# Designing a Minibinder Against an HU Protein, One Swap at a Time

The target is DNA-binding protein HU 1 from a Chloroflexota bacterium, and the stretch used here may be one domain of it. HU proteins are small, basic bacterial proteins that bind DNA and help to compact it. The binder is a 93-residue minibinder made of three helices.

Target sequence: MANTLTKTDLIAKVAKDVEIKKDDASAIVGAVLDAIVEALKAGEKVTLTGFGTFEVRKTAARVGTNPRTKEKIQIPAGKRVSFSVGTQLREAVSGKGK

Starting binder sequence: SYYRIMAAFKKKKAELEKKFKEWEAFIMKNPDNIKEIKRQLRDFRNELNDVYDEFQEKLDDEGLDQEEFKNQANELHDMAHYMLINIRILEAQ

The two are predicted to dock like this:
């Protein structure tokens, strides 16, 4: 069982650490998340140096089978979101890698 | 060494590929058991994340190239994405 920090918990921590109102921290955190979403929708990578990289990866068109009807279906090319952990974040959590 | 790490990763990758094939067979026989189909995707993603983190860390710790590892791991992530697409198809019915 793991404790989970929610978005609300993170906002409260930011507000405390930066010494700003919770409402202001909420707006800033929300704006950061929205900016990431909008960049990815535009096909851009979001590289947060020391933290990681968000990117959209293309997926190939393929033929699938509808499991209920057993009919062949065309699954068009599409997109998926990927996040790659940066070395600094990995090392901060696990200690020095080398 | 690089080749030992990649060989071990590819063995884990093959195990996950086998689970993906078993999942494909499962949904064809049990298309109405959406709860179990979703649980199997969650388990597949969790195992994939564990494998990815383990081997990325091993390559990172030795300062080794990660490009081929990421390419190979991307095939597994594509499988997880395909599993999600099938679930969306089943839920739309």
């Amino acid at each position: 069982m793991a404790n989970t920090l929610t978005k609300t918990d993170l906002i409260a921590k930011v507000a405390k650490d930066v010494e700003i109102k919770k409402d202001d921290a909420s707006a800033i955190v929300g704006a950061v998340l929205d900016a990431i979403v909008e960049a990815l929708k535009a096909g851009e990578k979001v590289t947060l140096t020391g933290f990681g990289t968000f990117e959209v990866r293309k997926t190939a068109a393929r033929v699938g089978t509808n499991p209920r009807t057993k009919e062949k279906i065309q699954i068009p090319a599409g997109k998926r979101v990927s996040f790659s952990v940066g070395t600094q974040l990995r090392e901060a959590v696990s200690g020095k890698g080398k | 060494s690089y080749y030992r790490i990649m060989a071990a990763f590819k063995k884990k990758k093959a195990e996950l590929e086998k689970k993906f094939k078993e999942w494909e067979a499962f949904i064809m026989k049990n298309p109405d058991n959406i709860k179990e189909i979703k649980r199997q995707l969650r388990d597949f993603r969790n195992e994939l994340n564990d494998v990815y983190d383990e081997f990325q860390e091993k390559l990172d710790d030795e300062g080794l190239d990660q490009e081929e590892f990421k390419n190979q791991a991307n095939e597994l992530h594509d499988m997880a994405h395909y599993m999600l697409i099938n679930i969306r198809i089943l839920e739309a019915q």

The site is mostly strands, with some loop and a little helix, and it is rich in positive charge: target residues R57, R62, R68, R80 and R90 all lie in it. Between the arginines are greasier spots, notably P67, I73 and I75. The starting binder met the arginines largely with polar and acidic side chains from helices 2 and 3. I27 and M28 at the end of helix 1, and I85, I89 and L90 late in helix 3, covered the greasier parts.

Nothing here was measured: the structures are models, and each verdict on binding is a computed one, drawn from how a structure prediction model scored the interface. Every mutant was built on the running best, and its swaps were kept only if predicted binding improved.

## Y82->F

Y82, in helix 3, lay against target residues R62 and I75. The swap to phenylalanine removed its hydroxyl and kept the ring. Toward the target, the mutant was predicted to be neither clearly stronger nor weaker, so Y82 stayed. F82 rested on the same two residues, which suggests that the ring does the work here and the hydroxyl adds little.

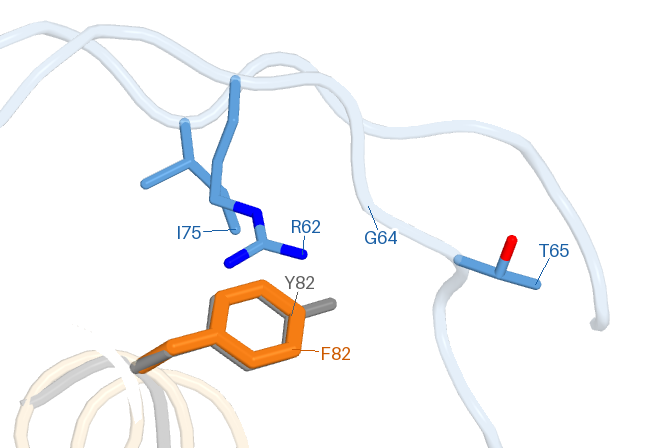
Y82->F beside target residues R62, G64, T65 and I75, with the old side chain in gray, the new one in orange and the target in blue. Only one of the repeated predictions is pictured each time, with dashes for its possible hydrogen bonds; the text goes by what most predictions agree on, which may be fewer bonds.

## D61->K

D61, in helix 2, formed a salt bridge with target R90. Lysine reverses its charge. The mutant showed essentially unchanged predicted binding, and D61 was retained. K61 left R90 and came only loosely near target K98, another positive residue. The lost salt bridge was probably worth little, perhaps because other acids sit close to R90.

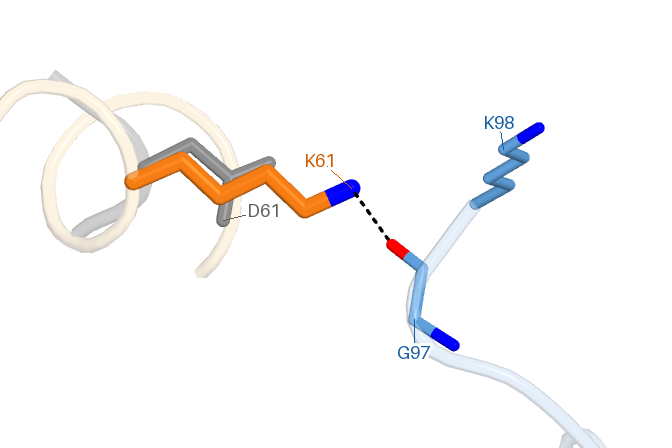
D61->K near target residues G97 and K98, with the old binder laid onto the new pose.

## N74->D

N74, in the middle of helix 3, hydrogen-bonded to target R80. Aspartate is nearly the same size but carries a negative charge. With D74 in place, binding to the target was predicted to be far stronger than for the running best, and the swap was carried forward. D74 formed salt bridges with both R57 and R80 of the target. A negative charge between two arginines is a likely reason for the gain.

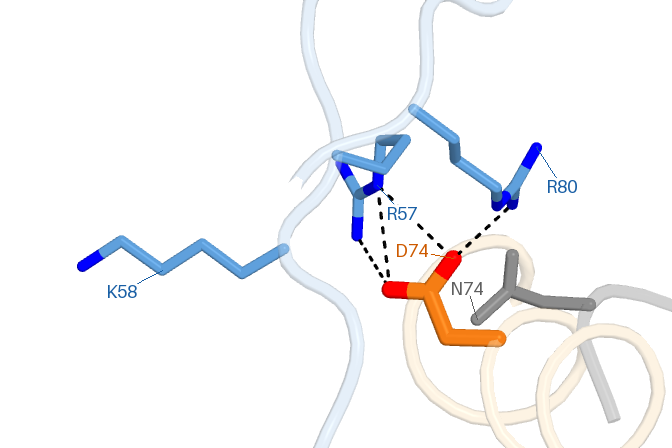
N74->D beside target residues R57, K58 and R80.

## D78->Q

D78, one helical turn after D74, made only slight contact with target residues T59 and A60 in the running best. Glutamine is longer and neutral. The mutant's computed affinity roughly matched that of the running best, and D78 stayed. Q78 settled against T59, so the lost charge apparently cost little at this spot.

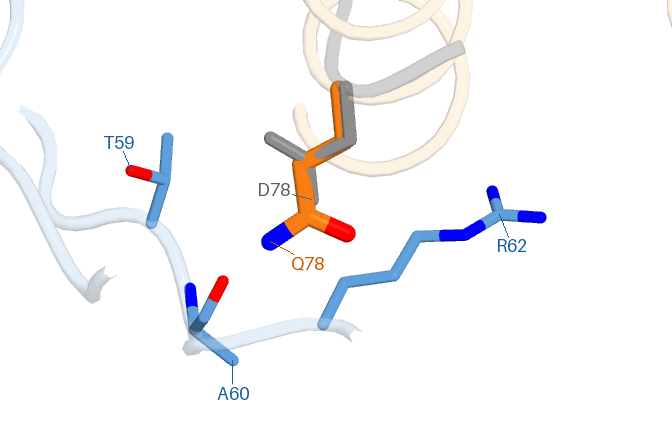
D78->Q near target residues T59, A60 and R62.

## D60->H

D60, in helix 2, hydrogen-bonded to target T87, through both its side chain and its backbone, and formed a salt bridge with R90. Histidine is bulkier and has a ring. The swap appeared to impair predicted binding severely, and it was dropped. H60 kept only a faint touch on T87, and contacts elsewhere went too, including the binder's Y52 with target S84. The larger ring probably could not take over the aspartate's role.

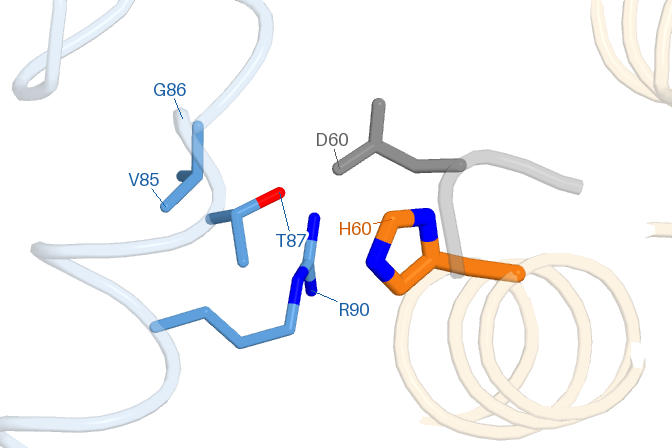
D60->H beside target residues V85, G86, T87 and R90.

## E67->D, H77->Q and M79->W

This mutant changed three positions in helix 3. E67 formed a salt bridge with target R57, though it also sat near the like-charged E55. H77 hydrogen-bonded to R80 and lay against it, while M79 had no steady contact with the target. Set against the running best, the triple mutant's predicted binding was found to be far inferior, and none of the swaps was kept. The model did not settle on a reliable placement, so its contacts cannot explain the loss or divide the blame.

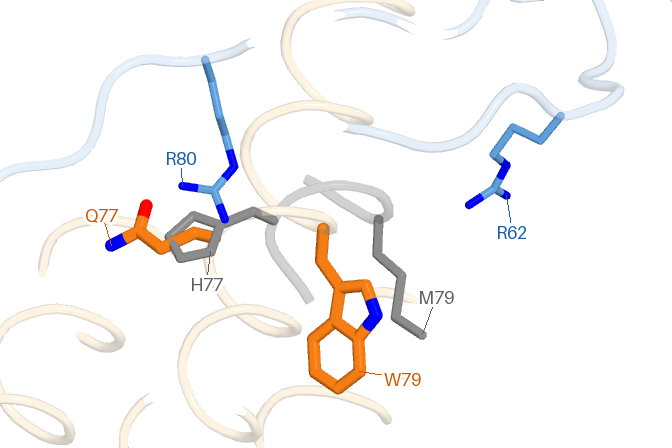
H77->Q and M79->W, two of the three swaps, with target residues R62 and R80.

## Y52->H, D74->N and N86->M

Here Y52, in helix 2, gave up a hydrogen bond to target S84. D74 returned to asparagine, removing the charge that bridged R57 and R80, and N86, late in helix 3, had only light contacts around P67. Toward the target, this mutant was predicted to be a far weaker binder, so all three old residues stayed. The binder shifted to a different pose, in which H52 and M86 had no steady contact and N74 met R62 instead. Losing the charge at 74 may have contributed, but the three effects cannot be separated.

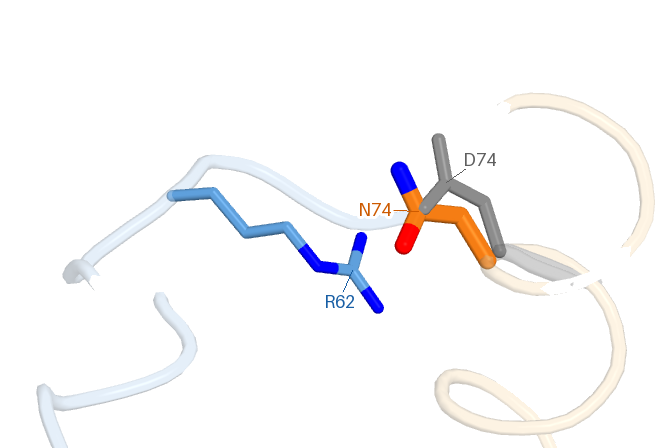
D74->N near target residue R62, with the old binder laid onto the new pose.

## H77->E

H77 was next tested alone. It hydrogen-bonded to target R80 and lay against it, and glutamate would put a negative charge there. The mutant showed far poorer predicted binding, and H77 was kept. E77 still rested on R80, but three neighboring contacts vanished: the binder's E67 and N71 with target R57, and its K70 with target E55. One more acid near an arginine was evidently not enough to make up for that disruption.

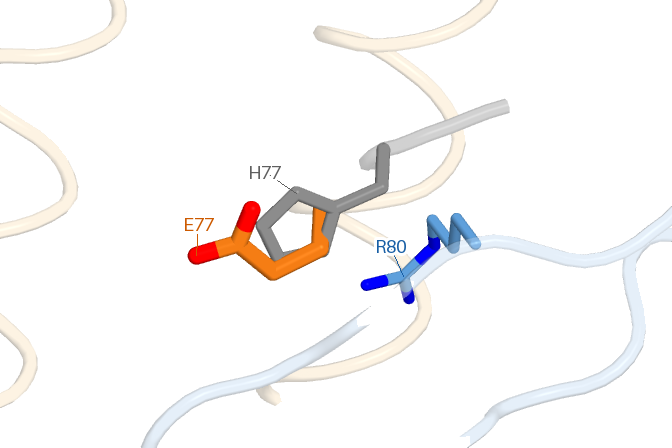
H77->E beside target residue R80.

## D78->E

Position 78 came up again, this time with the charge kept and the side chain lengthened. D78 had been touching T59 and A60 only lightly. With E78 in place, binding was predicted to be about the same as for the running best, and D78 remained. E78 lay against both residues and hydrogen-bonded to the backbone of A60. Since neutral Q78 also made no difference, this edge of the site seems tolerant of polar side chains.

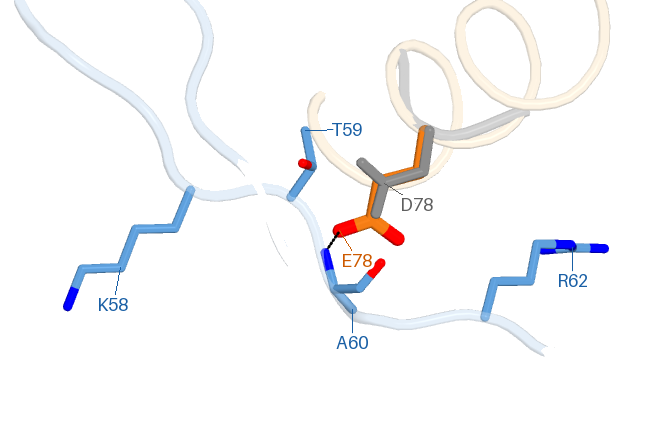
D78->E beside target residues K58, T59, A60 and R62.

## Q56->S, D78->L and L90->Y

Q56, in helix 2, lay against target S84 and hydrogen-bonded to R90. D78 had its light contacts with T59 and A60, and L90, near the end of helix 3, covered P67 and R68 while its backbone hydrogen-bonded to R68. For this mutant, predicted affinity fell far below that of the running best, and all three swaps were discarded. The modelled placement was too uncertain to show which swap mattered.

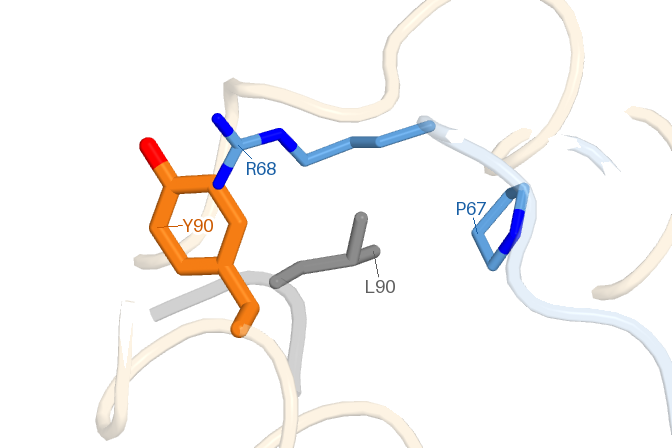
L90->Y, one of the three swaps, near target residues P67 and R68.

## E57->Q

E57, in helix 2, lay against target R90. Glutamine keeps nearly the same size and loses the charge. The swap appeared to impair predicted binding, and E57 stayed. Q57 turned to target E91 instead, and contacts made by the binder's Y52, E67 and K70 were lost as well. Without its negative charge, the side chain probably had less hold on the arginine.

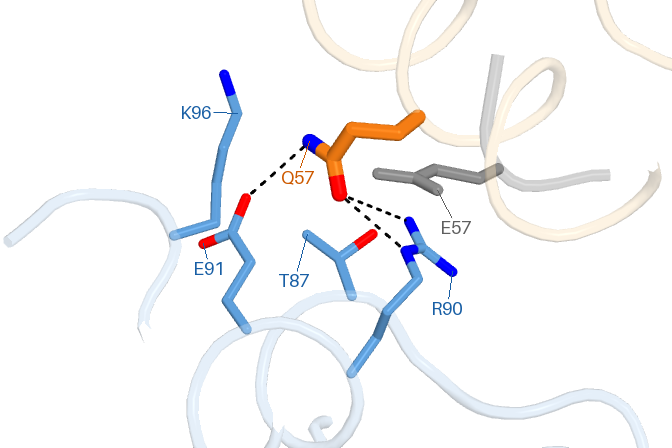
E57->Q beside target residues T87, R90, E91 and K96.

## Y52->T

Y52 was then changed alone. Threonine keeps a hydroxyl but is much smaller than tyrosine, whose hydrogen bond went to target S84. Set against the running best, the mutant was predicted to bind less well, and Y52 was kept. T52 had no steady contact with the target, most simply because it is too short to reach.

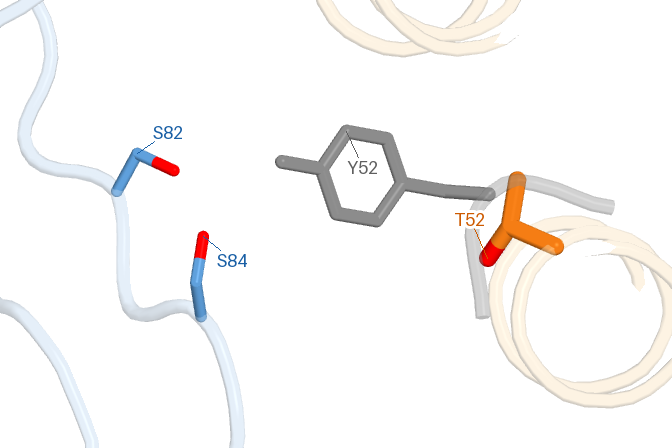
Y52->T near target residues S82 and S84.

## Y52->L, E57->L and D74->A

These swaps replaced three polar contacts with plain hydrophobic side chains: Y52 with S84, E57 against R90, and D74 bridging R57 and R80. Toward the target, the mutant was predicted to be a far weaker binder, and nothing was carried forward. No trustworthy placement emerged. Removing two negative charges from an arginine-rich site is a plausible cause, though the swaps were not tested separately here.

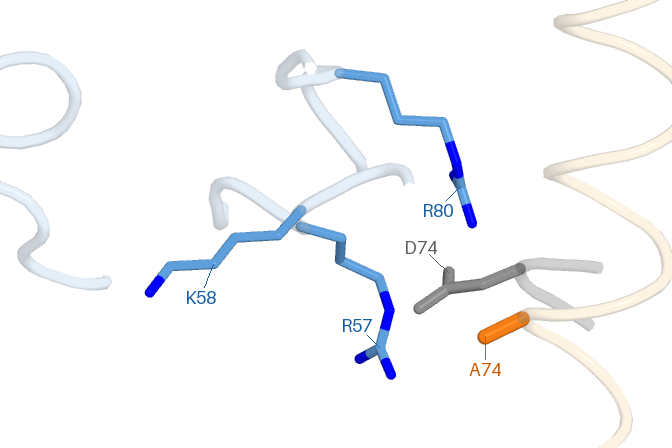
D74->A, one of the three swaps, with target residues R57, K58 and R80.

## Q93->E

Q93, the binder's last residue, hydrogen-bonded to target R68 and lay against it. Glutamate is about the same size and adds a negative charge. The mutant showed far poorer predicted binding, and Q93 stayed. Simple charge attraction would favor an acid beside an arginine, yet E93 made no steady contact, and the binder's I89 also came away from target I73. The contacts show what was lost, but not why.

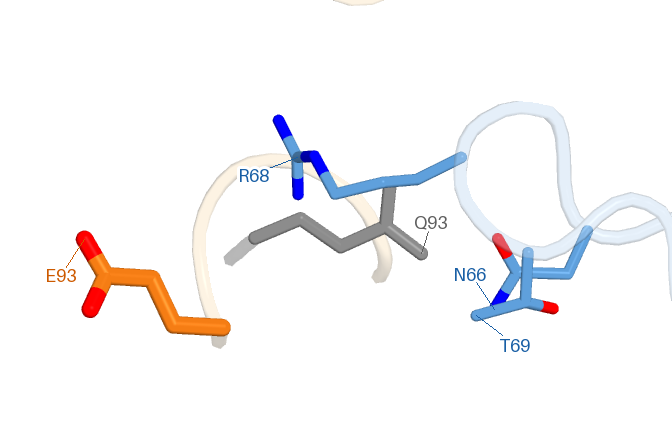
Q93->E beside target residues N66, R68 and T69.

## L90->F

L90, which covered target residues P67 and R68, was swapped alone for a larger aromatic residue. With F90 in place, binding was predicted to be weaker than for the running best, and L90 was retained. F90 kept every contact listed for leucine, so the contacts do not explain the drop. A bulkier ring may simply fit less well.

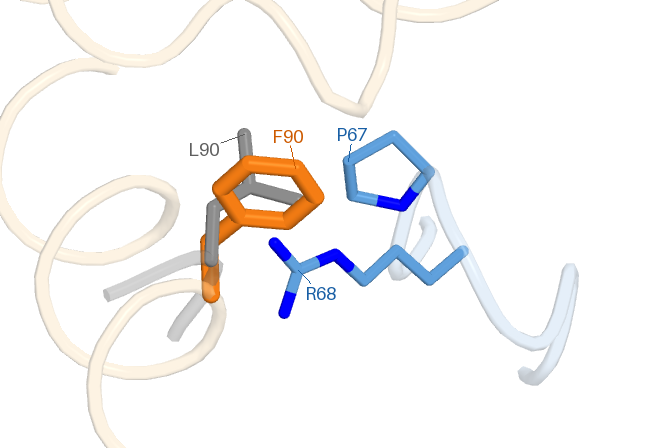
L90->F against target residues P67 and R68.

## D60->N

D60 still held T87 and formed its salt bridge with R90. Asparagine matches its size but is neutral. The mutant's predicted affinity increased relative to the running best, and N60 was carried forward. It kept a hydrogen bond to T87 and gave up the salt bridge. Histidine had lost both, so a compact polar side chain that holds T87 may matter more here than charge.

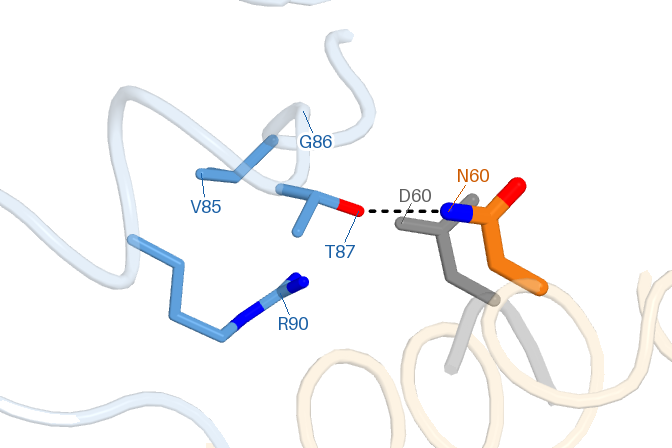
D60->N beside target residues V85, G86, T87 and R90.

## Y52->K

Lysine at 52 is long, flexible and positively charged, and it replaced the tyrosine that hydrogen-bonded to target S84. The swap appeared to impair predicted binding severely, and Y52 stayed. K52 scarcely met S84, and nearby contacts from the binder's Q56, E57 and N60 were lost. A positive charge is a poor match for such a basic site.

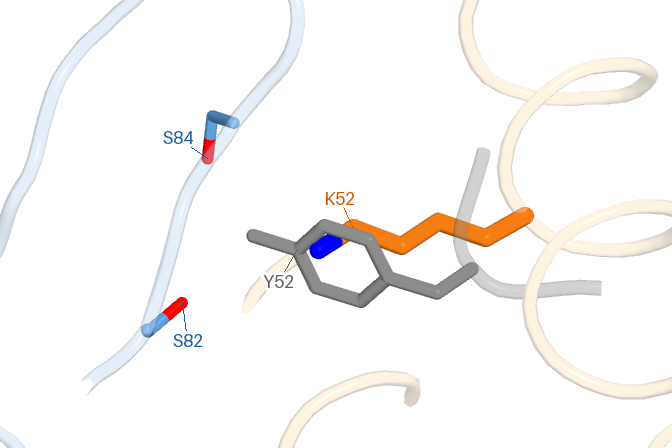
Y52->K near target residues S82 and S84.

## Q56->H, N71->D and N86->I

In this mutant, Q56 had lain against S84 and hydrogen-bonded to R90, N71 in helix 3 had hydrogen-bonded to R57, and N86 had only light contacts around P67. Set against the running best, its predicted binding was found to be superior, and all three swaps were kept. H56 stayed on S84 but let go of R90, D71 formed a salt bridge with R57, and I86 settled on P67. The new charge pair and the greasy contact are both plausible contributors, but the gain belongs to the set.

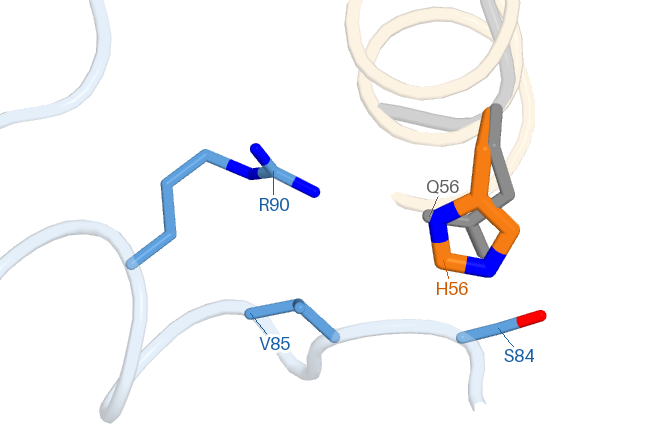
Q56->H, one of the three swaps, beside target residues S84, V85 and R90.

## The final design

That last mutant was the overall best. It carries N74->D, D60->N, Q56->H, N71->D and N86->I, and its binding is predicted to be far stronger than the starting design's.

Final binder sequence: SYYRIMAAFKKKKAELEKKFKEWEAFIMKNPDNIKEIKRQLRDFRNELNDVYDEFHEKLNDEGLDQEEFKDQADELHDMAHYMLIIIRILEAQ

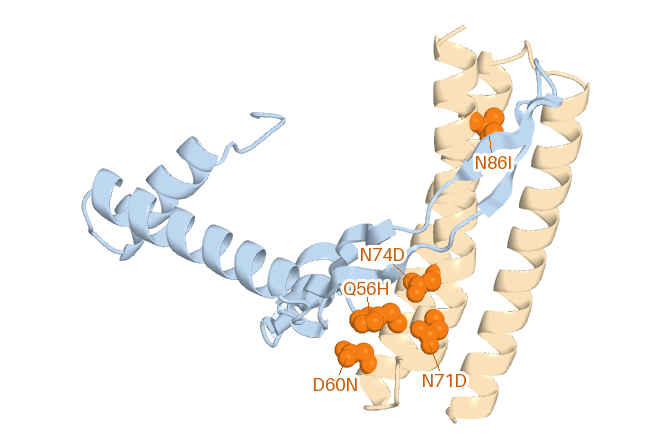
The whole final complex, with the target in pale blue, the binder in pale orange and the side chains that differ from the start as orange spheres.

## What this target wants from a binder

The predictions favor acids placed precisely among the target's arginines. Position 74 is the clearest case: aspartate there pairs with R57 and R80. Aspartate at 71 pairs with R57 as well, though it was tested only alongside other swaps. Position 57 favors glutamate near R90. More acid is not always better, however: glutamate was predicted to hurt at 77, where histidine suits R80, and at 93, where glutamine suits R68.

Position 60 favors a small, polar asparagine that holds T87, and not a bulky histidine. Position 52 favors tyrosine, which reaches S84; neither threonine nor lysine replaced it.

On the greasy side, position 90 favors leucine over phenylalanine against P67 and R68. Isoleucine at 86 also meets P67, but its share of the gain is unknown. Position 82 needs an aromatic ring more than a hydroxyl.

Positions 61 and 78 look more forgiving, as single swaps there changed little. What the predictions advise against is trading away side chains that already hold S84, T87 or the arginines, and assuming that charge alone will make up for a lost fit.